How does a binder grip a surface that mixes small nonpolar side chains with charged ones? Alanines and prolines offer no side-chain hydrogen bonds, while nearby arginines and aspartates are costly to strip of water. This site, on a nuclear transport factor 2 family protein from Alphaproteobacteria, poses that problem across its helices and adjoining loops.

Target sequence: MSESKDAVLRFYEAAASGDPDALAATVHEDFRAEAPPMLPWGGVTEGRDAVIARILPQLAANLNLETLKIASIYGEGEKVFVTLTAETLRGEPVMLGEDWTLRDGKPAAVRVYWFDPRPITDALAD

Starting nanobody (VHH): QVQLVESGGGLVQAGGSLRLSCAASESISSLLDVGWFRQAPGPEREFVATILMDNGYTYYRNSVKGRFTISRDNAKNTVYLQMNNMKPEDTAVYYCAAFKPSSGDSPDPLDYWGQGTQVTVSS

Here is the predicted structure of the unmutated complex.
């Protein structure tokens, strides 16, 4: 397994643990996350601490992180692409693609794609 | 622009309690999230707690779970951090920050910050 894929897998293990300190240790301090704009946490979030404070609580409030499964992982050099499945807290399936960029063997950025955001966006419309 | 004003900092003995307040210049129900961060002497600012405005969900760093409680009072436009059973390692400048919904091409992830309030826990 490439070093870059392993570094990204450590991020998912830390995220599944629900431990923000463990998660912080897996990424660069200037880590950048981009999420689909229709989600409550959408757009660009700059900085590791901001991602943890903004993104992780939103994920925990909307998804059952215990159901998170990696469906595929591809990588070359400092690029890794992961496809994931999970369920909402109501048991609705979601599928995601996550496009990772590393720097010096450590995650520096991720861009997240949702196959269908409606399980989240329909709940917000209530 | 949103202004945030922290208050409630000070000196407390270990095991004691303090309540921090973060007063906002506009309705906190229009904010996406409000969070508390702290910076001790040393290199890094760290996340403490956040509250989601849309559903009231609260989230804490592990070292403060069970000791700290984040809450809100929409009528007073204020978010609170109740800090109980305080330890010397809680000594830091505490900042509140707010996220607003994205409104441009390159939105800031932490749009607004307060000036900070010093909390010192004596052993």
């Amino acid at each position: 397994m490439s070093e870059s894929k392993d570094a990204v897998l450590r991020f998912y293990e830390a995220a599944a643990s629900g431990d923000p300190d463990a998660l912080a240790a897996t990424v660069h301090e200037d880590f950048r996350a981009e999420a689909p704009p229709m989600l409550p946490w959408g757009g660009v979030t700059e900085g590791r601490d901001a991602v943890i404070a903004r993104i992780l609580p939103q994920l925990a409030a909307n998804l059952n992180l215990e159901t998170l499964k990696i469906a595929s992982i591809y990588g070359e050099g400092e690029k890794v692409f992961v496809t994931l499945t999970a369920e909402t807290l109501r048991g609705e399936p979601v599928m995601l693609g996550e496009d990772w960029t590393l720097r010096d063997g450590k995650p520096a950025a991720v861009r997240v794609y949702w196959f269908d955001p409606r399980p989240i966006t329909d709940a917000l419309a209530d | 622009q949103v202004q945030l004003v922290e208050s409630g900092g000070g000196l407390v003995q270990a095991g004691g309690s303090l309540r921090l307040s973060c007063a906002a210049s506009e309705s906190i129900s229009s904010l996406l999230d409000v969070g508390w961060f702290r910076q001790a002497p040393g290199p890094e600012r760290e996340f403490v707690a956040t509250i989601l405005m849309d559903n009231g969900y609260t989230y804490y760093r592990n070292s403060v779970k069970g000791r700290f409680t984040i809450s809100r009072d929409n009528a007073k436009n204020t978010v609170y951090l109740q800090m109980n059973n305080m330890k010397p390692e809680d000594t830091a400048v505490y900042y509140c920050a707010a996220f607003k919904p994205s409104s441009g091409d390159s939105p800031d992830p932490l749009d607004y910050w307060g000036q900070g309030t010093q909390v010192t826990v004596s052993s």

All structures here are computed models, and every binding outcome is a prediction drawn from them. Numbering runs sequentially along each chain, with no antibody scheme. Replacements are always in the binder, and each variant is built on and compared with the running best, initially the starting nanobody.

## Variant 1: Y59S + L110F

Q: Y59 lies in CDR2 and L110 in CDR3. The starting design has no reliable pose, so their contacts are unknown. With Y59S + L110F, would you predict a stronger or weaker binder?

A: Weaker, so the start remains the running best. This variant has no reliable pose either, leaving no contacts to explain the result.

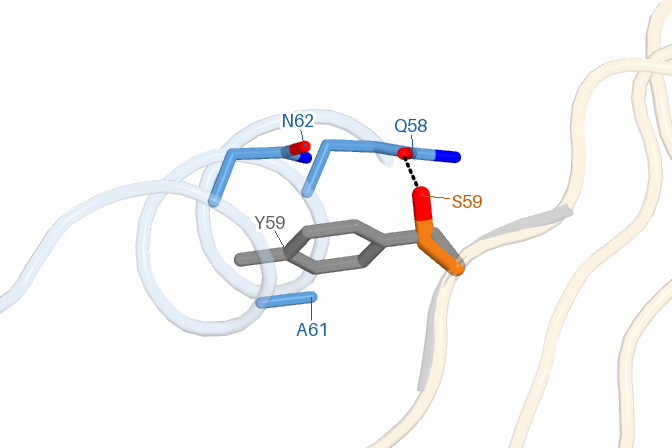
Y59S near target Q58, A61 and N62, with the old binder laid onto the new pose; in close-ups, old side chains are gray, new ones orange and target residues blue. The close-ups each come from a single predicted structure, whose polar contacts are dashed; the discussion ignores those that don't recur across predictions.

## Variant 2: F99T + D111L

Q: F99 and D111, both in CDR3, likewise have no known contacts. Is F99T + D111L expected to strengthen binding?

A: Yes, and it becomes the running best. A credible pose appears, with T99 grazing target R54 and L111 resting on target A50. Leucine plausibly suits alanine's methyl group better than aspartate does, though either replacement could be responsible.

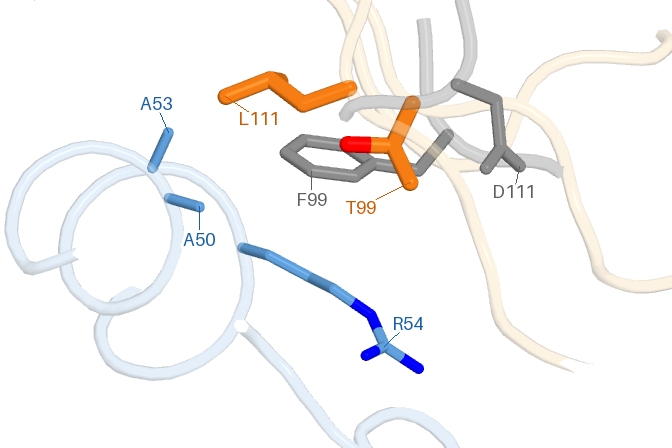
F99T + D111L with target A50, A53 and R54.

## Variant 3: T50N + Y57N

Q: In CDR2, T50 lies against target P57, and Y57 covers target A60 and A61. Is T50N + Y57N predicted to bind worse than the running best?

A: Yes, far worse, and it is dropped. No dependable pose remains. Polar amides are probably poor partners for this nonpolar stretch of helix.

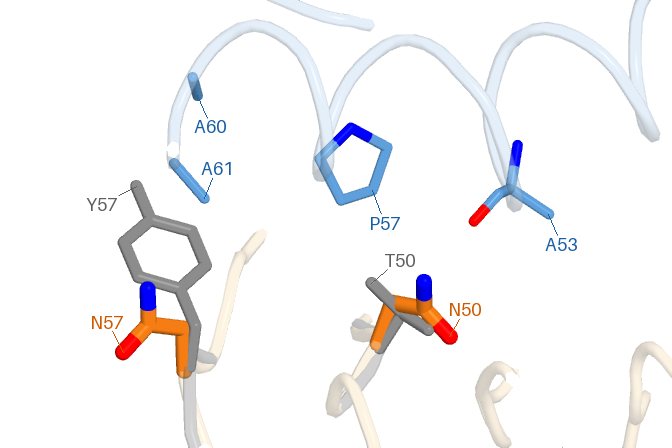
T50N + Y57N overlaid on the earlier pose, with target A53, P57, A60 and A61.

## Variant 4: L52W + Y59F

Q: CDR2's L52 touches target P57 and Q58. Y59 hydrogen-bonds to the backbone of target G18 and contacts P20, L56, P57 and A60. Would L52W + Y59F give stronger or weaker predicted binding?

A: Much weaker, so it is discarded. The model cannot settle on a pose. Tryptophan may be too bulky here; phenylalanine also lacks the hydroxyl that reached G18.

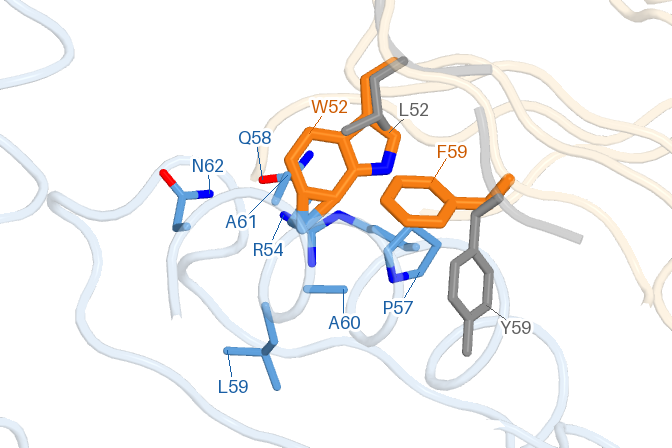
L52W + Y59F with target P57, Q58, A60 and A61.

## Variant 5: Y57F + Y59L

Q: Y57 still covers target A60 and A61, while Y59 spans the patch around target P20 and bonds to G18. Is Y57F + Y59L likely to strengthen binding?

A: Yes, by the prediction, and this is the new running best. F57 meets target P57 and A60, and L59 fits against P20, L56 and P57. The pose shifts: binder L32 reaches target P40 and W41, and binder F37 reaches A50. Binder P109 leaves R54, L111 leaves A50, and binder E46 moves away from the like-charged D21. Nonpolar packing and easier seating may outweigh the lost hydrogen bond.

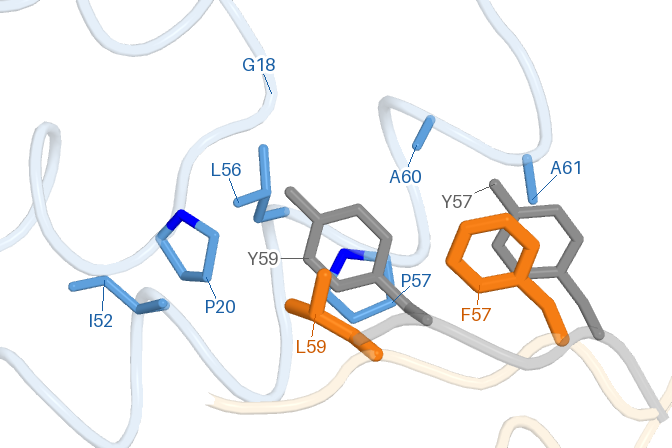
Y57F + Y59L with target G18, P20, L56, P57 and A60.

## Variant 6: T99R + S102H

Q: T99 now leans on target R54. CDR3's S102 touches target G42 and makes a backbone-to-backbone hydrogen bond with P40. Does the model rate T99R + S102H worse than the running best?

A: Yes, far worse, and it is set aside. The pose becomes uncertain. Arginine beside R54 could bring repulsion, and histidine could crowd the target loop.

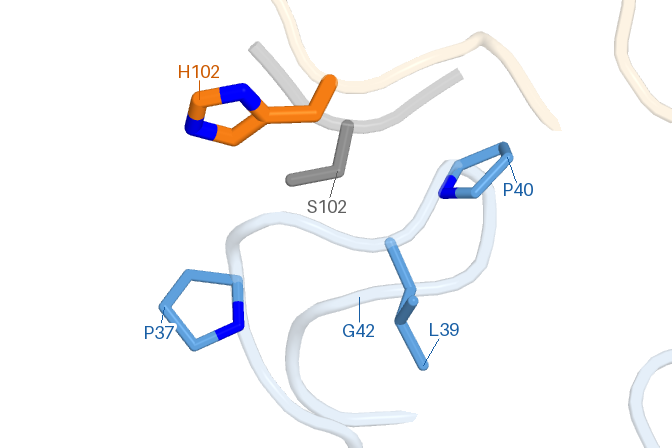
S102H overlaid on the earlier pose, with target P37, L39, P40 and G42.

## Variant 7: L59M + S102D

Q: Binder L59 sits on target P20, L56 and P57, and S102 meets P40 and G42. With L59M + S102D, would you expect stronger or weaker binding?

A: Neither; the prediction is comparable, and the running best stays. M59 keeps leucine's partners, as a flexible nonpolar chain might, while D102 makes no lasting contact. Binder D108 gains packing and a hydrogen bond to the backbone of target V44, and P109 regains R54, perhaps offsetting the contacts lost by L32 and F37.

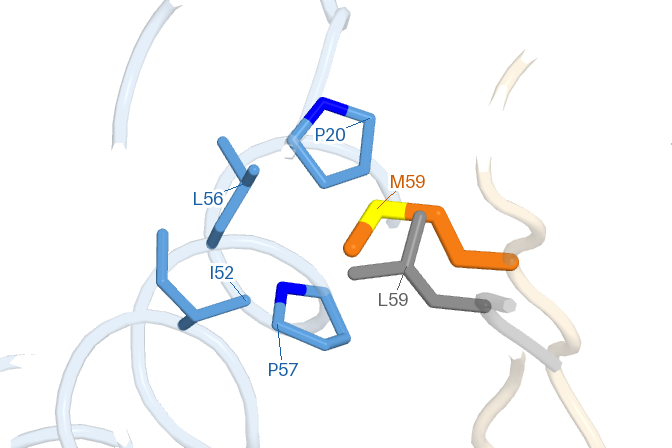
L59M with target P20, I52, L56 and P57.

## Variant 8: T50Y + N55T

Q: T50 nestles against target A53 and P57, while CDR2's N55 only brushes A61. Is T50Y + N55T predicted to strengthen binding?

A: No, it probably weakens it greatly, and is dropped. No trustworthy pose emerges. A tyrosine ring may not fit where threonine sits so close to the helix, though N55T could contribute.

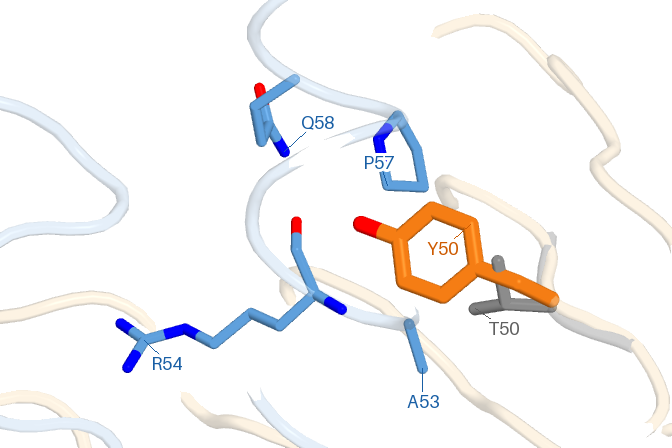
T50Y overlaid on the earlier pose, with target A53, R54, P57 and Q58.

## Variant 9: T50L + T99Y

Q: T50 contacts target A53 and P57, and T99 contacts R54. Is T50L + T99Y expected to bind worse than the running best?

A: Yes, far worse, so it goes no further. The binder has no clear placement. Both replacements enlarge a threonine facing the helix, which suggests crowding.

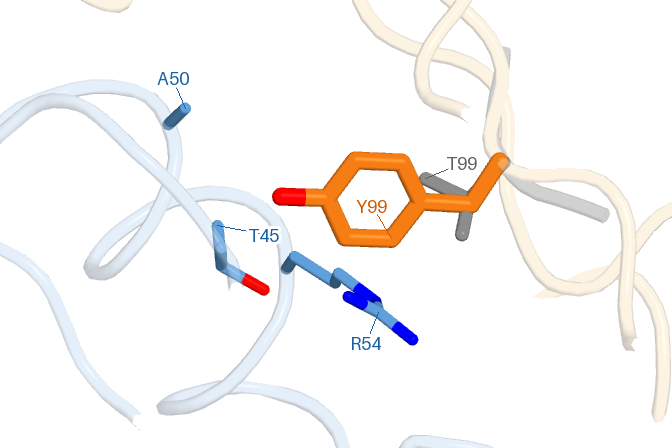
T99Y overlaid on the earlier pose, with target T45, A50 and R54.

## Variant 10: T50D + L52W

Q: T50 and L52 both touch target P57, with T50 also on A53 and L52 on Q58. Would T50D + L52W make the modelled binding stronger or weaker?

A: Much weaker, and it is discarded. Again there is no reliable pose. Aspartate would press a charge against nonpolar groups, and tryptophan may crowd the helix, as suspected in variant 4.

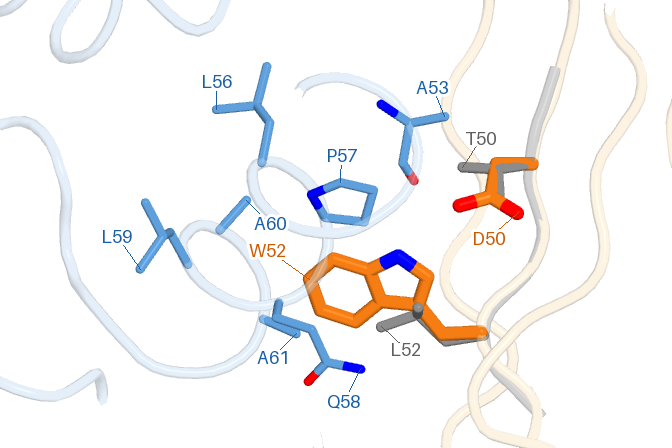
T50D + L52W overlaid on the earlier pose, with target A53, L56, P57 and Q58.

## Variant 11: D33S + K100R

Q: CDR1's D33 just grazes target R54, and CDR3's K100 has no consistent contact. Is D33S + K100R likely to strengthen binding?

A: Yes, the predicted gain is large, and this becomes the running best. S33 hydrogen-bonds to the backbone of target A53, and R100 uses its own backbone to bond to R54. Binder L32 gains R54, T99 gains A53 and L111 regains A50, while F37 leaves A50 and F47 leaves D49. Small, neutral serine may let the loops seat closer, but the credit cannot be divided between the replacements.

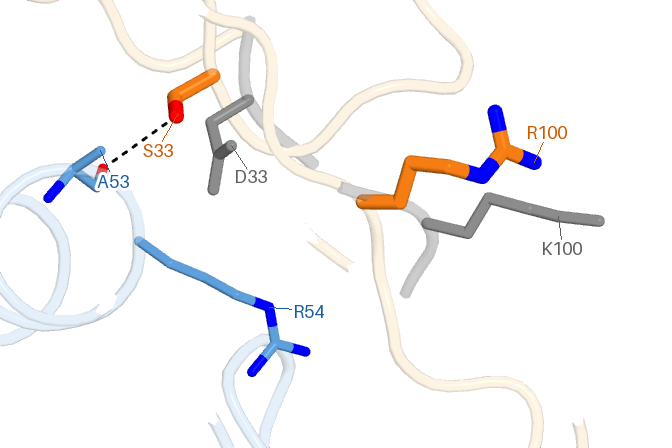
D33S + K100R with target A53 and R54.

## Variant 12: L59R + L110N

Q: Binder L59 covers target P20, L56 and P57, and L110 lies along R54. Is L59R + L110N worse than the running best in predicted binding?

A: Yes, far worse, and it is not kept. The pose is no longer dependable. A charge on the nonpolar patch is probably costly, and asparagine offers less nonpolar surface to R54.

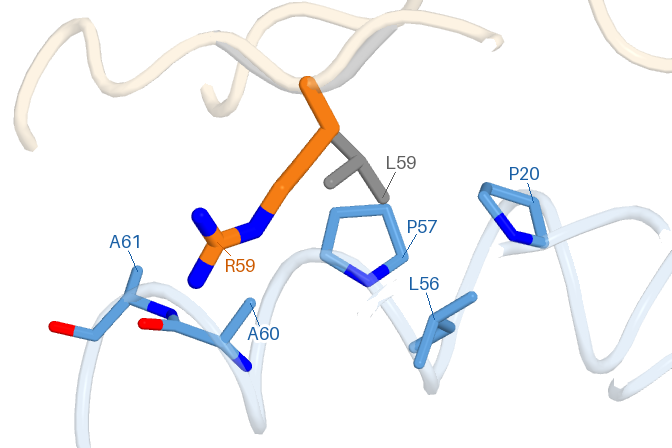
L59R overlaid on the earlier pose, with target P20, L56, P57 and A60.

## Variant 13: T99F + L111V

Q: T99 touches target A53 and R54, and L111 touches A50. With T99F + L111V, would you predict a stronger or weaker binder?

A: Weaker, so the running best stands. F99 keeps threonine's partners and adds A50, but the shorter V111 loses steady contact. Binder F37 and F47 regain their earlier contacts, while S33 loses its bond to A53 and W113 leaves target D49. The ring evidently can be accommodated, but may nudge the binder off its better seating.

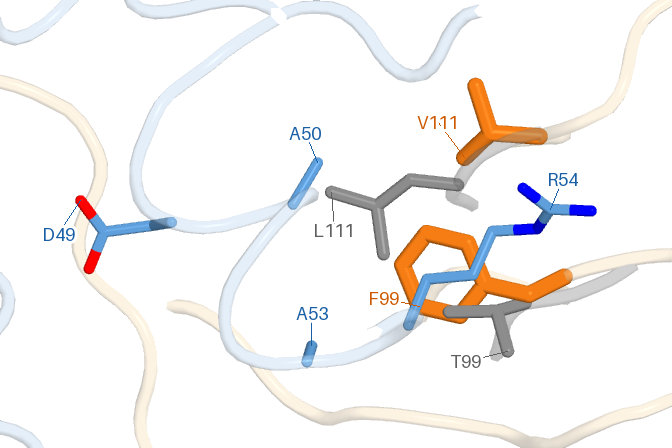
T99F + L111V with target D49, A50, A53 and R54.

## Variant 14: L52I + P101L

Q: L52 rests on target P57 and Q58, while CDR3's P101 lightly touches P40 and R54. Is L52I + P101L expected to strengthen binding?

A: No, the model rates it far weaker, and it is dropped. Binder I52 keeps the same partners, L101 contacts P40, and S102 gains a hydrogen bond to the backbone of target G42. These contacts do not explain the decline; losing proline's stiffness or leucine's shape might.

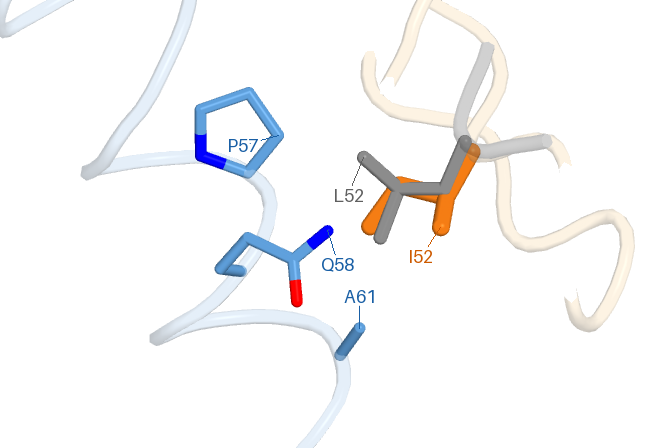
L52I with target P57, Q58 and A61.

## Variant 15: L52F + L110S

Q: L52 meets target P57 and Q58, and L110 meets R54. Is L52F + L110S computed to bind worse than the running best?

A: Yes, far worse, and it is set aside. No convincing pose is found. Phenylalanine may fit less well than leucine, and serine is probably too short to cover R54.

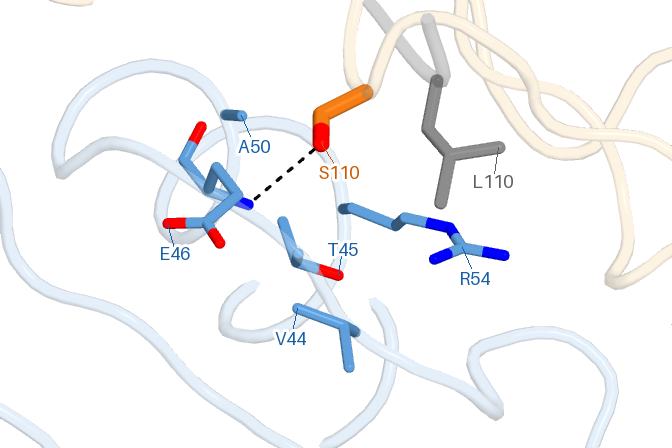
L110S overlaid on no contact lines, with target V44, T45, E46, A50 and R54.

## Variant 16: L59Y + L111G

Q: Binder L59 contacts target P20, L56 and P57, and L111 contacts A50. Would L59Y + L111G give stronger or weaker predicted binding?

A: Weaker, and the running best is unchanged. Y59 keeps leucine's partners and recovers A60 and the hydrogen bond to G18, while G111 has no steady contact. Losing the packing on A50 may outweigh those additions, or tyrosine may itself fit less well, as variant 5 suggests.

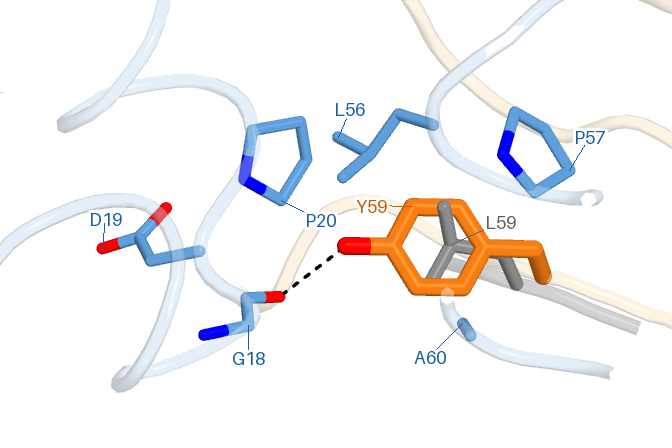
L59Y with target G18, P20, L56, P57 and A60.

## The resulting design

Variant 11 is the overall best, carrying D33S + Y57F + Y59L + F99T + K100R + D111L. It is predicted to bind far better than the start, with a confidently modelled interface.

Final sequence: QVQLVESGGGLVQAGGSLRLSCAASESISSLLSVGWFRQAPGPEREFVATILMDNGFTLYRNSVKGRFTISRDNAKNTVYLQMNNMKPEDTAVYYCAATRPSSGDSPDPLLYWGQGTQVTVSS

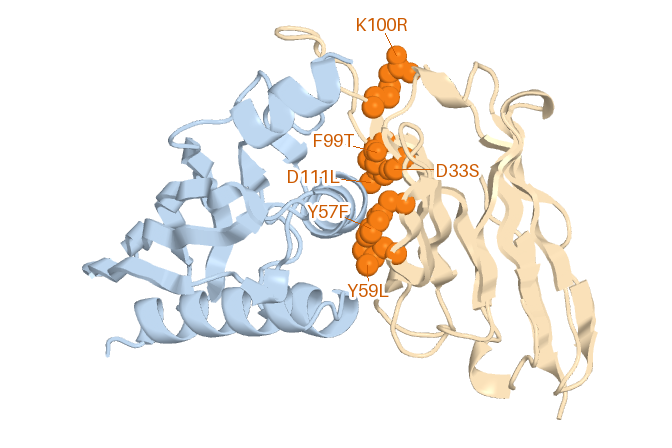
The whole final complex, with the target pale blue, the binder pale orange and side chains that differ from the start as orange spheres.

## What this target wants

Because replacements came in pairs, preferences at single positions are inferences. The predictions favor a nonpolar CDR2 face around target P57: compact threonine at binder position 50, leucine at 52, phenylalanine at 57, and leucine or perhaps methionine at 59.

Around target A50, A53 and R54, they favor small side chains at binder positions 33 and 99, leucines at 110 and 111, and hydrogen bonds from S33 and the R100 backbone. The unchanged framework adds modelled salt bridges, from binder E44 to target R48 and binder R61 to target D21.

The predictions argue against rings at binder position 52, larger or more polar side chains at 50, bulk at 99, charge at 59, and shortening either CDR3 leucine. Extra contacts alone do not ensure a better prediction; the favored design matches side-chain size and polarity closely to the target's helical surface.